# Exploring a nanobody interface with a Bifidobacterium DUF2442 protein

Target, a DUF2442 domain-containing protein from Bifidobacterium (possibly one domain of it): MWVTDAVALDGSHVALRFSDGHCGVLDMSPYMDDGVFKRLRDPNVFKTARAGVSTVEWDNGTIDVAPETAYAQAVPFGA

Starting nanobody: QVQLQESGGGLVQAGGSLRLSCAASGSISSNYLMGWYRQAPGKEREFVATIFDDGSAFYADSVKGRFTISRDNAKNTVYLQMNSLKPEDTAVYYCAVIRMPSRDSDDDPYYWGQGTQVTVSS

Computed backbone of the complex, before any changes:
């Protein structure tokens, strides 16, 4: 299972599409106090969200989230 | 290359309803979201709602249960039904088309309409 598409919706939420066609929204605010994720508090960094090789990434791949975590934590659209 | 035309804004009493429409024209890839943002005087533009091409929708907490987004894919048109309007909902509402960027693109993924004013009087 991997992320095929990603786009920032605002300064803390990313819309995601996964390899099985599942869509969801990932709220990054719970992670923004930790390590490299603190950089996501900057809207100019957060807006760089995109699909990388297997998961969502920011800042040309210097920040990413494990694809298992993204899949487990994304809130499904219209479930 | 994407053109967005909003309509449906206006003046309404608190507790009232409005329905916004936005038609998209031009060349759009098949992998995109449509949505609504709003900007009140003196504030930053904020997210309101978005919808995927399969009808999946996500809402800002401030509008959940009051606003409903829907989409007519044949017309490339998105709608926002706004019920139980409050004075705090007063803003210019912007339609957006949001292209989902690939790892090879640095382009701004957003296409914006010109906005439509919604004013909710107390």

The site includes target strand residues Asp5 to Ala8, His13, Ala15 to Arg17, Cys23 and Val25, and loops around Leu9, Arg50 and Phe77. The nanobody's CDR2 loop faces Cys23 and Phe77, its framework meets Leu9, and CDR3 lies over Val7. Both chains are numbered sequentially, without an antibody numbering scheme.

All structures and binding effects here come from computation and have not been tested by experiment. Each mutant is built from and compared with the reference, the best design up to that point.

## 1. F52L

Q: Binder Phe52, in CDR2, packs against target Ala15, Arg17, Cys23 and Phe77. What does F52L do?

A: It is predicted to be neutral, and the reference stays. The pose shifts, bringing Leu52 against target Val25 and Val75. Binder Leu33 gains target Leu9 and Phe77, while binder Phe47 and Thr50 leave Leu9. The hydrophobic gains and losses seem to cancel.

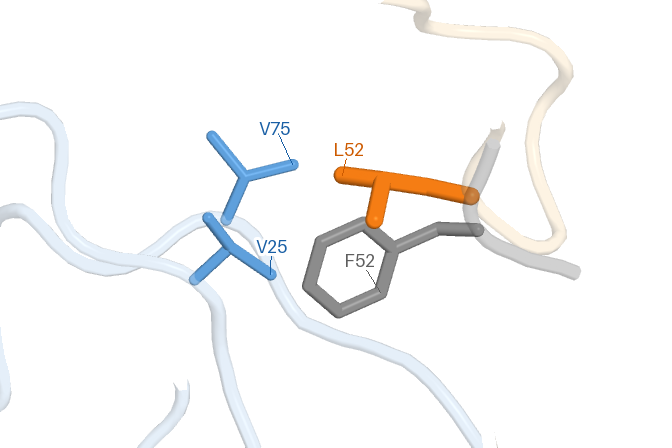
F52L near target Val25 and Val75, with the old binder overlaid on the new pose, the old side chain gray, the new one orange and target residues blue. Only one of the repeated predictions is pictured each time, with dashes for its possible hydrogen bonds; some don't hold up in repeat predictions, and the text doesn't count them.

## 2. L33N+S56R

Q: Binder Leu33, in CDR1, grazes target Val7, Leu9 and Ala15, and Ser56, in CDR2, rests on target Phe77. How does L33N+S56R fare?

A: Predicted affinity falls sharply, and the mutant is dropped. The model finds no reliable binding arrangement. A polar amide facing hydrophobic residues and a long, charged arginine near Phe77 are both plausible liabilities.

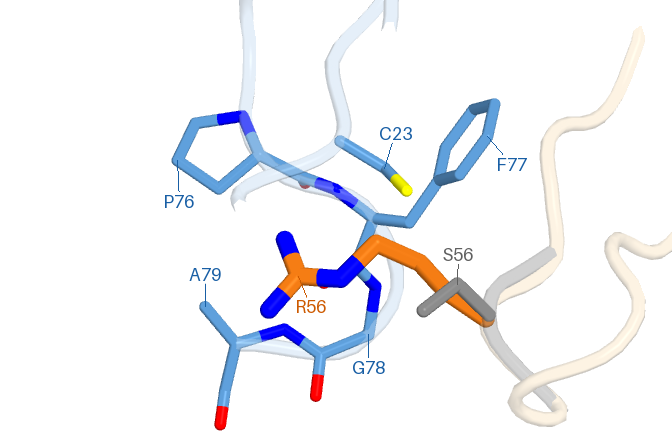
S56R overlaid on the reference pose, near target Cys23 and Pro76 to Ala79.

## 3. F52L+D53S

Q: Beside binder Phe52 and its contacts with target Ala15, Arg17, Cys23 and Phe77, binder Asp53 forms a salt bridge with Arg17. What follows from F52L+D53S?

A: This is expected to be a much weaker binder, with no dependable pose, and is set aside. Since F52L alone is neutral, suspicion falls on D53S, at least in this pairing. Serine lacks the charge that complements Arg17.

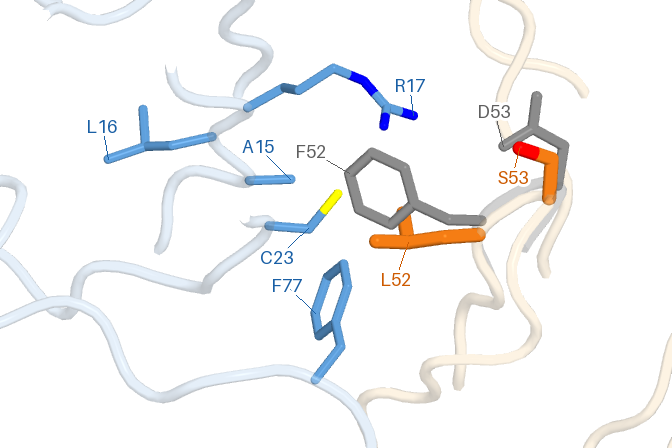
F52L+D53S overlaid on the reference pose, near target Ala15, Arg17, Cys23 and Phe77.

## 4. S56T+A57P

Q: In CDR2, binder Ser56 packs on target Phe77, and Ala57 just brushes Phe77 and Gly78. What is the effect of S56T+A57P?

A: The modelled interface improves, and this mutant becomes the reference. Thr56 only skims target Cys23, and Pro57 has no persistent contact. Elsewhere, binder Tyr37 gains packing on target Leu9 and binder Met100 on Leu16, while binder Phe58 leaves Phe77. Branched threonine and cyclic proline both restrict the backbone and may steady CDR2, though their shares cannot be separated.

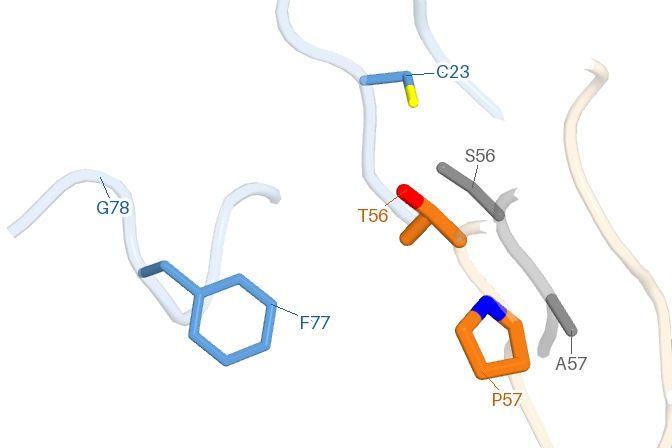
S56T+A57P with target Cys23, Phe77 and Gly78.

## 5. F58I

Q: Binder Phe58, in CDR2, lies against target His13 and Val25. What happens with F58I?

A: The substitution is predicted to be deleterious and is not kept. Ile58 holds Val25 and reaches target Leu9 and Ala15, but loses His13. Binder Phe47, Thr50 and Phe52 also lose contacts. A flat ring probably fits here better than a short, branched chain.

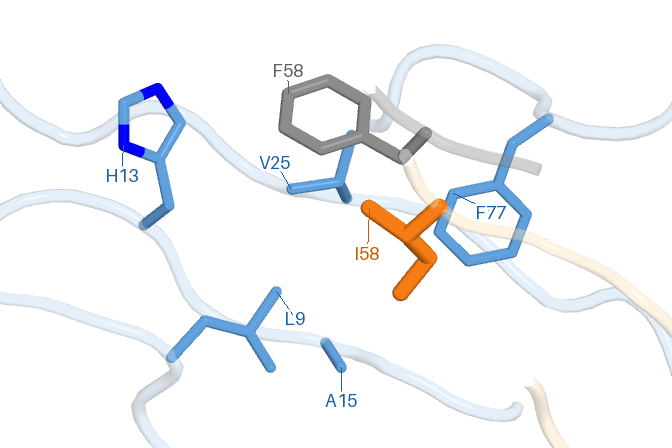
F58I with target Leu9, His13, Ala15, Val25 and Phe77.

## 6. D54F+Y110V

Q: Binder Asp54, in CDR2, lightly touches target Cys23, and Tyr110, in CDR3, hydrogen-bonds to the backbone of target Ala8 and Leu9. How does D54F+Y110V compare?

A: The modelled interface deteriorates severely, so the reference stands. Phe54 packs on Cys23 and binder Phe52 gains target Phe77, but Val110 makes no lasting contact. The cost could lie in the lost hydrogen bonds, in replacing a turn-friendly aspartate, or in the combination.

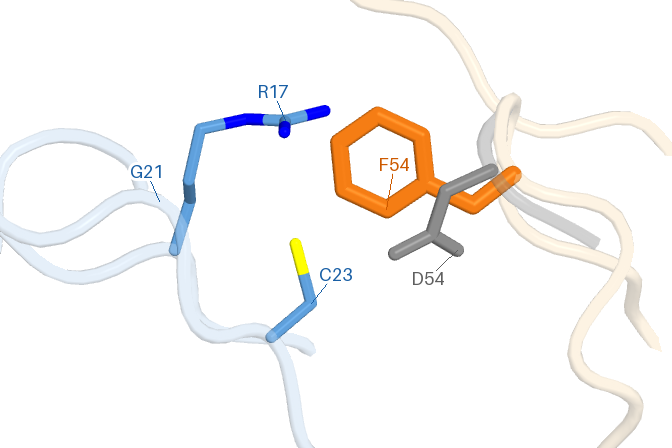
D54F with target Arg17, Gly21 and Cys23.

## 7. F58Y

Q: F58Y adds a hydroxyl to the binder ring that contacts target His13 and Val25. What is the result?

A: Predicted affinity rises, and Tyr58 joins the reference. It keeps both contacts and adds target Val75. No new hydrogen bond appears, so the benefit probably comes from extending the side chain's reach while preserving the aromatic shape that isoleucine lacks.

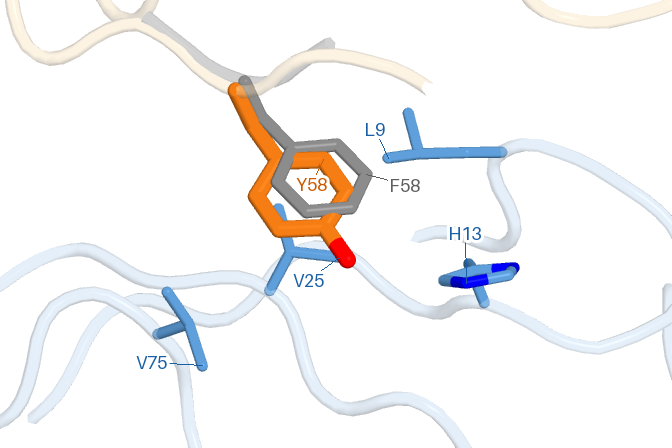
F58Y with target Leu9, His13, Val25 and Val75.

## 8. F52I+D54W

Q: Binder Phe52 now packs on target Ala15, Cys23, Gly24 and Val25, while binder Asp54 skims Gly21 and Cys23. What does F52I+D54W bring?

A: Predicted affinity is about level, and neither substitution is adopted. Ile52 contacts Cys23 and Phe77, and Trp54 finds no stable partner. Binder Leu33 and Tyr58 also gain target Phe77, and binder Thr56 forms a backbone hydrogen bond with Gly78. These gains may offset the losses, which include the salt bridge from binder Asp53 to target Arg17. A large aromatic at position 54 is evidently tolerable in this setting.

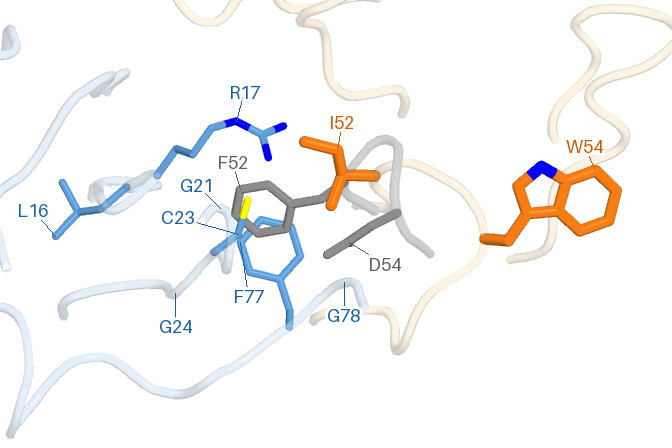
F52I+D54W with target Arg17, Gly21, Cys23, Gly24, Phe77 and Gly78.

## 9. N31S+S102T

Q: Binder Asn31, in CDR1, hydrogen-bonds to target Asp5, and Ser102, in CDR3, grazes target Thr4, Asp5, Arg50 and Ala51. How does N31S+S102T perform?

A: The pair is predicted to be neutral, leaving the reference unchanged. Ser31 gives up the hydrogen bond and just reaches target Arg17, while Thr102 brushes Asp5. Binder Leu33, Pro101 and Arg103 gain some packing. The bond to Asp5 appears replaceable, perhaps because water can satisfy such polar groups.

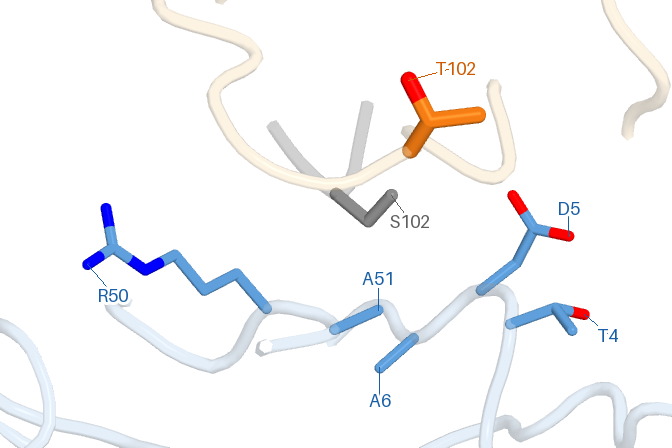
S102T with target Thr4, Asp5, Ala6, Arg50 and Ala51.

## 10. L33T+D53S

Q: Binder Leu33 sits lightly against target Val7, Leu9 and Ala15, and binder Asp53 pairs with Arg17. What comes of L33T+D53S?

A: Predicted affinity falls steeply, no convincing pose emerges, and the mutant is discarded. Threonine offers less hydrophobic surface and serine removes a charge, so either may contribute. The lost salt bridge is an incomplete explanation, since mutant 8 loses it at no net cost.

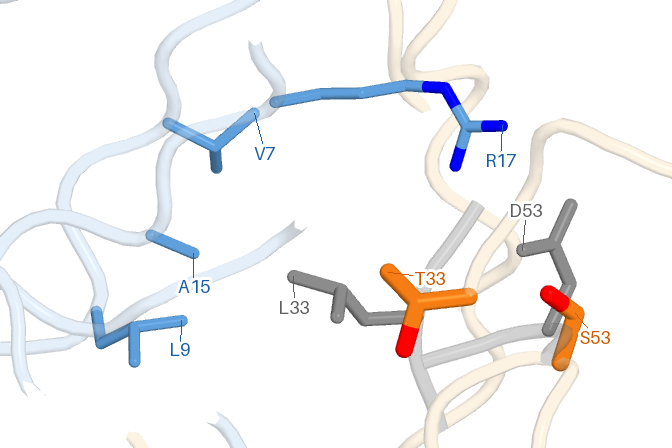
L33T+D53S with target Val7, Leu9, Ala15 and Arg17.

## 11. F52L+M100W

Q: Binder Phe52 contacts target Ala15 and Cys23 to Val25, while Met100, in CDR3, spans target Asp5, Ala6, Val7, Ala15 and Leu16. What does F52L+M100W do?

A: The modelled interface improves greatly, and both substitutions enter the reference. Trp100 covers the same five residues, probably more fully with its broad, rigid ring. Leu52 packs on Cys23 and Phe77, and binder Leu33, Thr50 and Thr56 also close on target Phe77. These gains seem to outweigh losses that include the hydrogen bond to target Asp5 and binder Tyr58's contact with His13. F52L alone is neutral on the starting design, but this does not establish that tryptophan deserves all the credit.

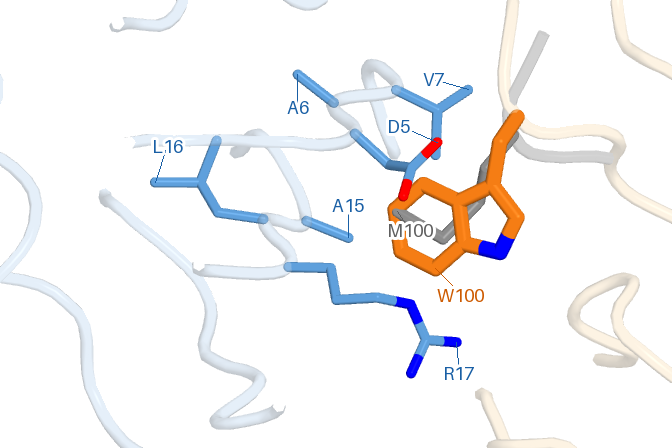
M100W with target Asp5 to Val7 and Ala15 to Arg17.

## 12. L33W

Q: Binder Leu33 now packs on target Phe77. How does the interface respond to L33W?

A: The substitution is predicted to be strongly deleterious, so leucine stays. Trp33 touches target Val7, Leu9 and Ala15 as well as Phe77, but binder Thr50 loses its packing on Leu9, and binder Tyr110 its hydrogen bond there. Despite the added contacts, the large ring probably crowds the middle of the interface.

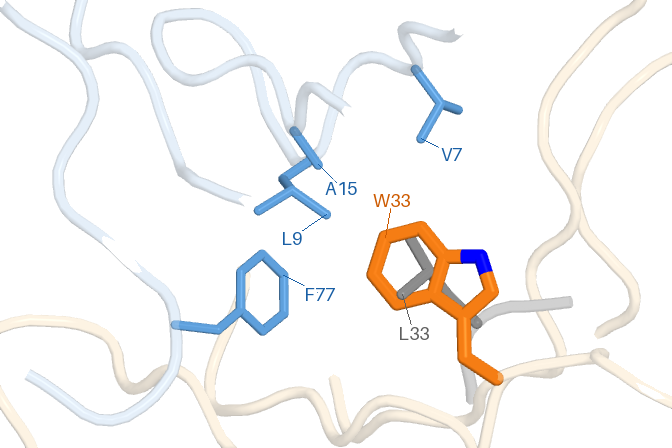
L33W with target Val7, Leu9, Ala15 and Phe77.

## 13. L52F+P101R

Q: Binder Leu52 meets target Cys23 and Phe77, and Pro101, in CDR3, rests on target Val7. What is the outcome of L52F+P101R?

A: It is expected to be a weaker binder and is not retained. Arg101 hydrogen-bonds to the backbone of target Ala6, Thr48, Ala49 and Ala51, and packs on Thr48 and Arg50. Phe52 returns to Ala15 and Cys23 to Val25, while binder Leu33, Thr50 and Thr56 all leave target Phe77. The new polar contacts may fail to repay that lost packing or the loss of proline's rigidity.

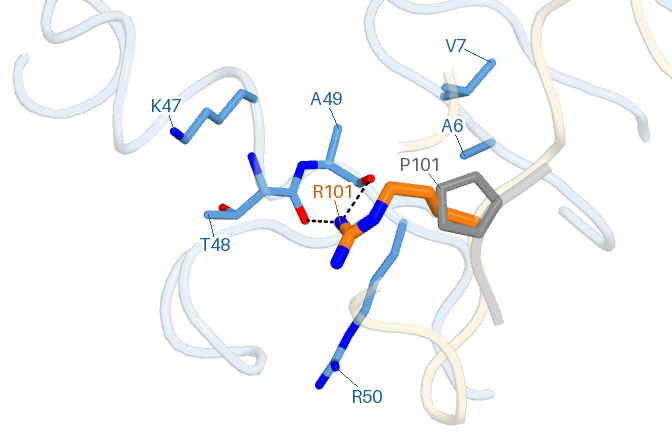
P101R with target Ala6, Val7 and Lys47 to Arg50.

## 14. L52F+T56S

Q: Binder Leu52 and Thr56 both pack on target Phe77, and Leu52 also touches Cys23. How does L52F+T56S fare?

A: Predicted affinity falls a long way, and the reference holds. Phe52 again settles on Ala15 and Cys23 to Val25, and Ser56 has no consistent contact. Binder Leu33 and Thr50 leave Phe77, and binder Pro57 loses a backbone hydrogen bond with target Gly78. The parallel with mutant 13 suggests that Phe52 disrupts packing around Phe77 in this background, and losing threonine's methyl group may add to the cost.

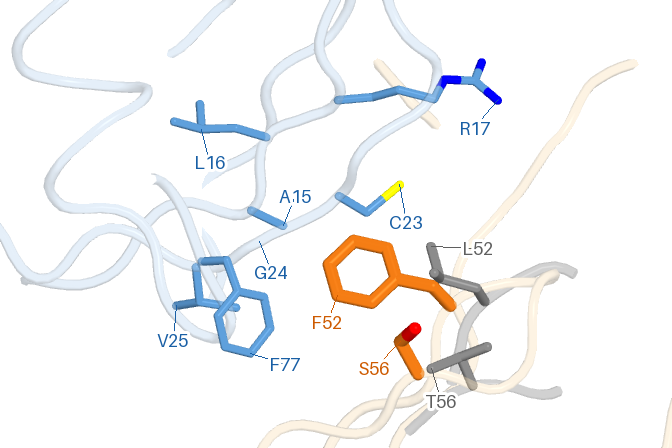
L52F+T56S with target Ala15 to Arg17, Cys23 to Val25 and Phe77.

## 15. W100L+Y110D

Q: Binder Trp100 covers target Asp5 to Val7, Ala15 and Leu16, and binder Tyr110 bonds to the backbone of Ala8 and Leu9. What follows from W100L+Y110D?

A: The modelled interface deteriorates markedly, and the mutant is dropped. Leu100 retains only Asp5 and Val7, Asp110 makes no stable contact, and binder Pro109 leaves Val7. Leucine probably underfills the space, and a new negative charge may be unwelcome near target Asp5 and Asp10.

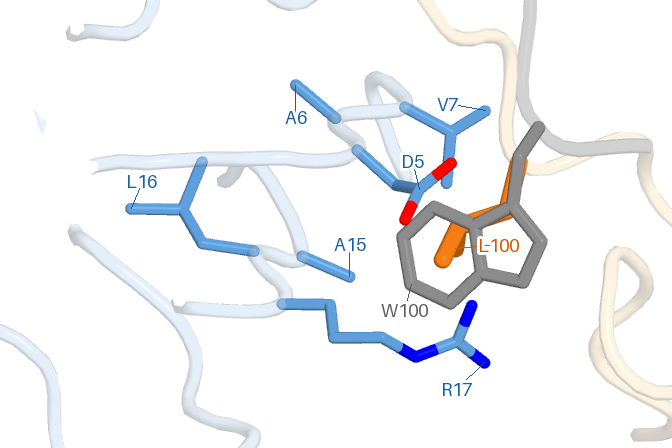
W100L with target Asp5 to Val7 and Ala15 to Arg17.

## 16. I98N

Q: Binder Ile98, in CDR3, packs on target Val7. What does I98N change?

A: A much weaker binder is expected, so isoleucine remains. Asn98 still touches Val7, although binder Tyr110 loses its hydrogen bond to target Leu9. The likely problem is chemical: an amide gives up water to sit against valine, whose side chain offers no hydrogen bond in return.

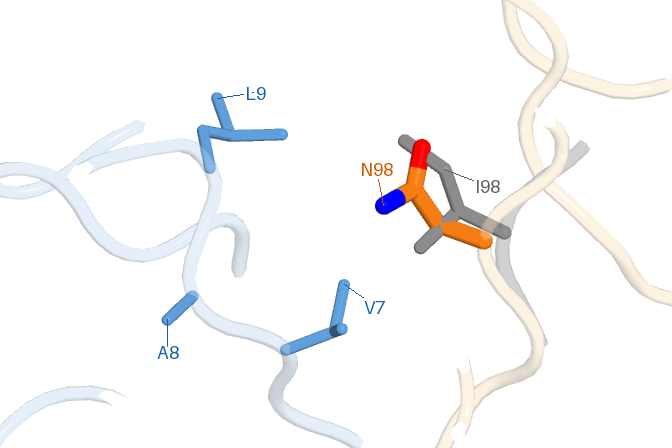
I98N with target Val7, Ala8 and Leu9.

## 17. P57M

Q: Binder Pro57 makes a backbone-to-backbone hydrogen bond with target Gly78. What is the effect of P57M?

A: Predicted affinity falls, and proline is kept. Met57 makes the same bond, so the contacts do not explain the result. Proline may help by holding CDR2 in shape, which flexible methionine would do less well.

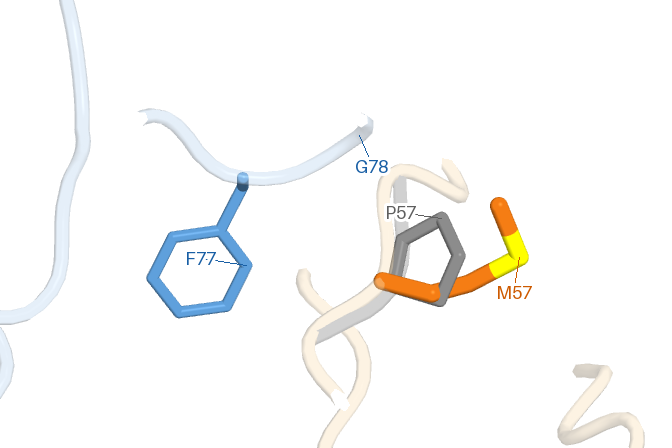
P57M with target Phe77 and Gly78.

## 18. Y110V

Q: Binder Tyr110 hydrogen-bonds to the backbone of target Ala8 and Leu9. What happens with Y110V alone?

A: It is predicted to be neutral, and the reference keeps tyrosine. Val110 has no lasting target contact, while binder Pro101 gains target Ala6. The hydrogen bonds therefore look dispensable here. This points toward D54F or the combination in mutant 6, although that mutant has a different background.

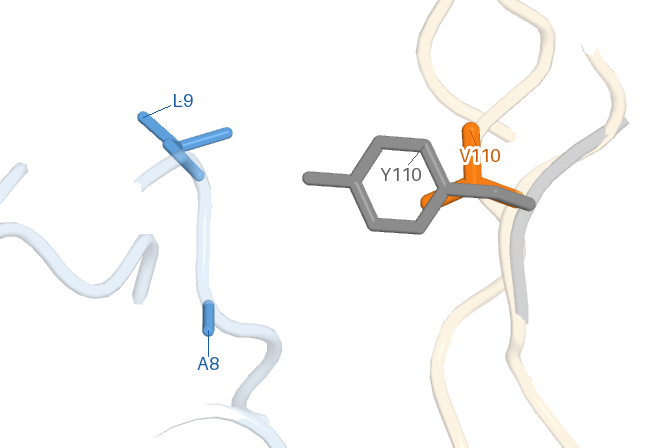
Y110V with target Ala8 and Leu9.

## 19. D53E+P57I

Q: Binder Asp53 now only grazes target Arg17, and binder Pro57 bonds to the backbone of Gly78. How does D53E+P57I compare?

A: The pair is predicted to be deleterious and is not adopted. Glu53 keeps the charge but finds no regular partner, and Ile57 preserves the Gly78 bond. As with P57M, lost rigidity may be responsible, though a cost from the longer acid cannot be excluded.

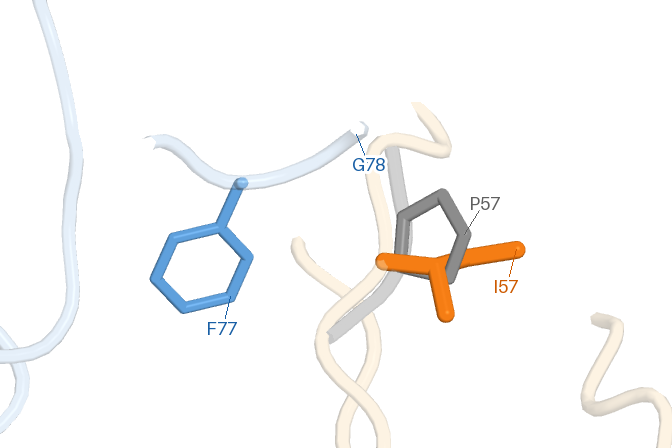
P57I with target Phe77 and Gly78.

## The best design

Mutant 11 is the best overall, carrying F52L+S56T+A57P+F58Y+M100W. Its interface is modelled with confidence, and its predicted affinity is far above that of the starting nanobody.

Final sequence: QVQLQESGGGLVQAGGSLRLSCAASGSISSNYLMGWYRQAPGKEREFVATILDDGTPYYADSVKGRFTISRDNAKNTVYLQMNSLKPEDTAVYYCAVIRWPSRDSDDDPYYWGQGTQVTVSS

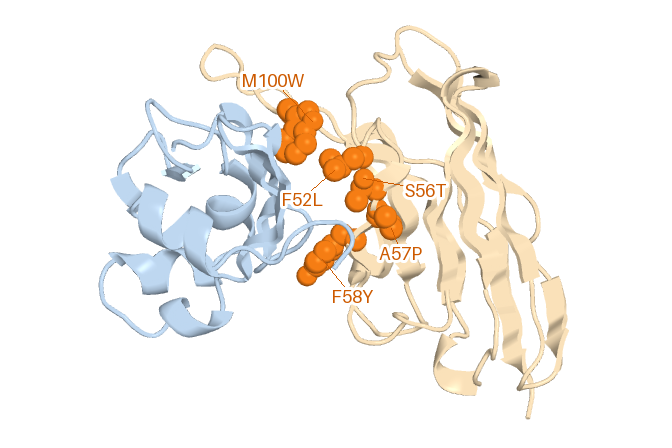
The final complex, with the target pale blue, the binder pale orange and side chains that differ from the start as orange spheres.

## What this target wants

The predictions favor well-fitted hydrophobic packing in two areas. On the strands around target Val7, Ala15 and Leu16, they favor a broad tryptophan at binder position 100, with nonpolar Ile98 and Pro101 against Val7. Around target Phe77, they favor moderate-sized side chains from binder Leu33, Thr50, Leu52 and Thr56, along with an aromatic Tyr58 that also reaches Val25 and Val75. Binder Pro57 is preferred, probably for loop shape, and framework Tyr37 and Phe47 cover target Leu9.

The modelled results argue against tryptophan at binder position 33, asparagine at 98, isoleucine at 58, and restoring Phe52 once Trp100 is present. Polar residues at 33, replacements for Asp53 and leucine at 100 also look risky, though each appears only alongside another substitution. The hydrogen bonds from binder Asn31 and Tyr110 seem expendable, and extra contacts are no guarantee of a predicted gain when they displace existing packing.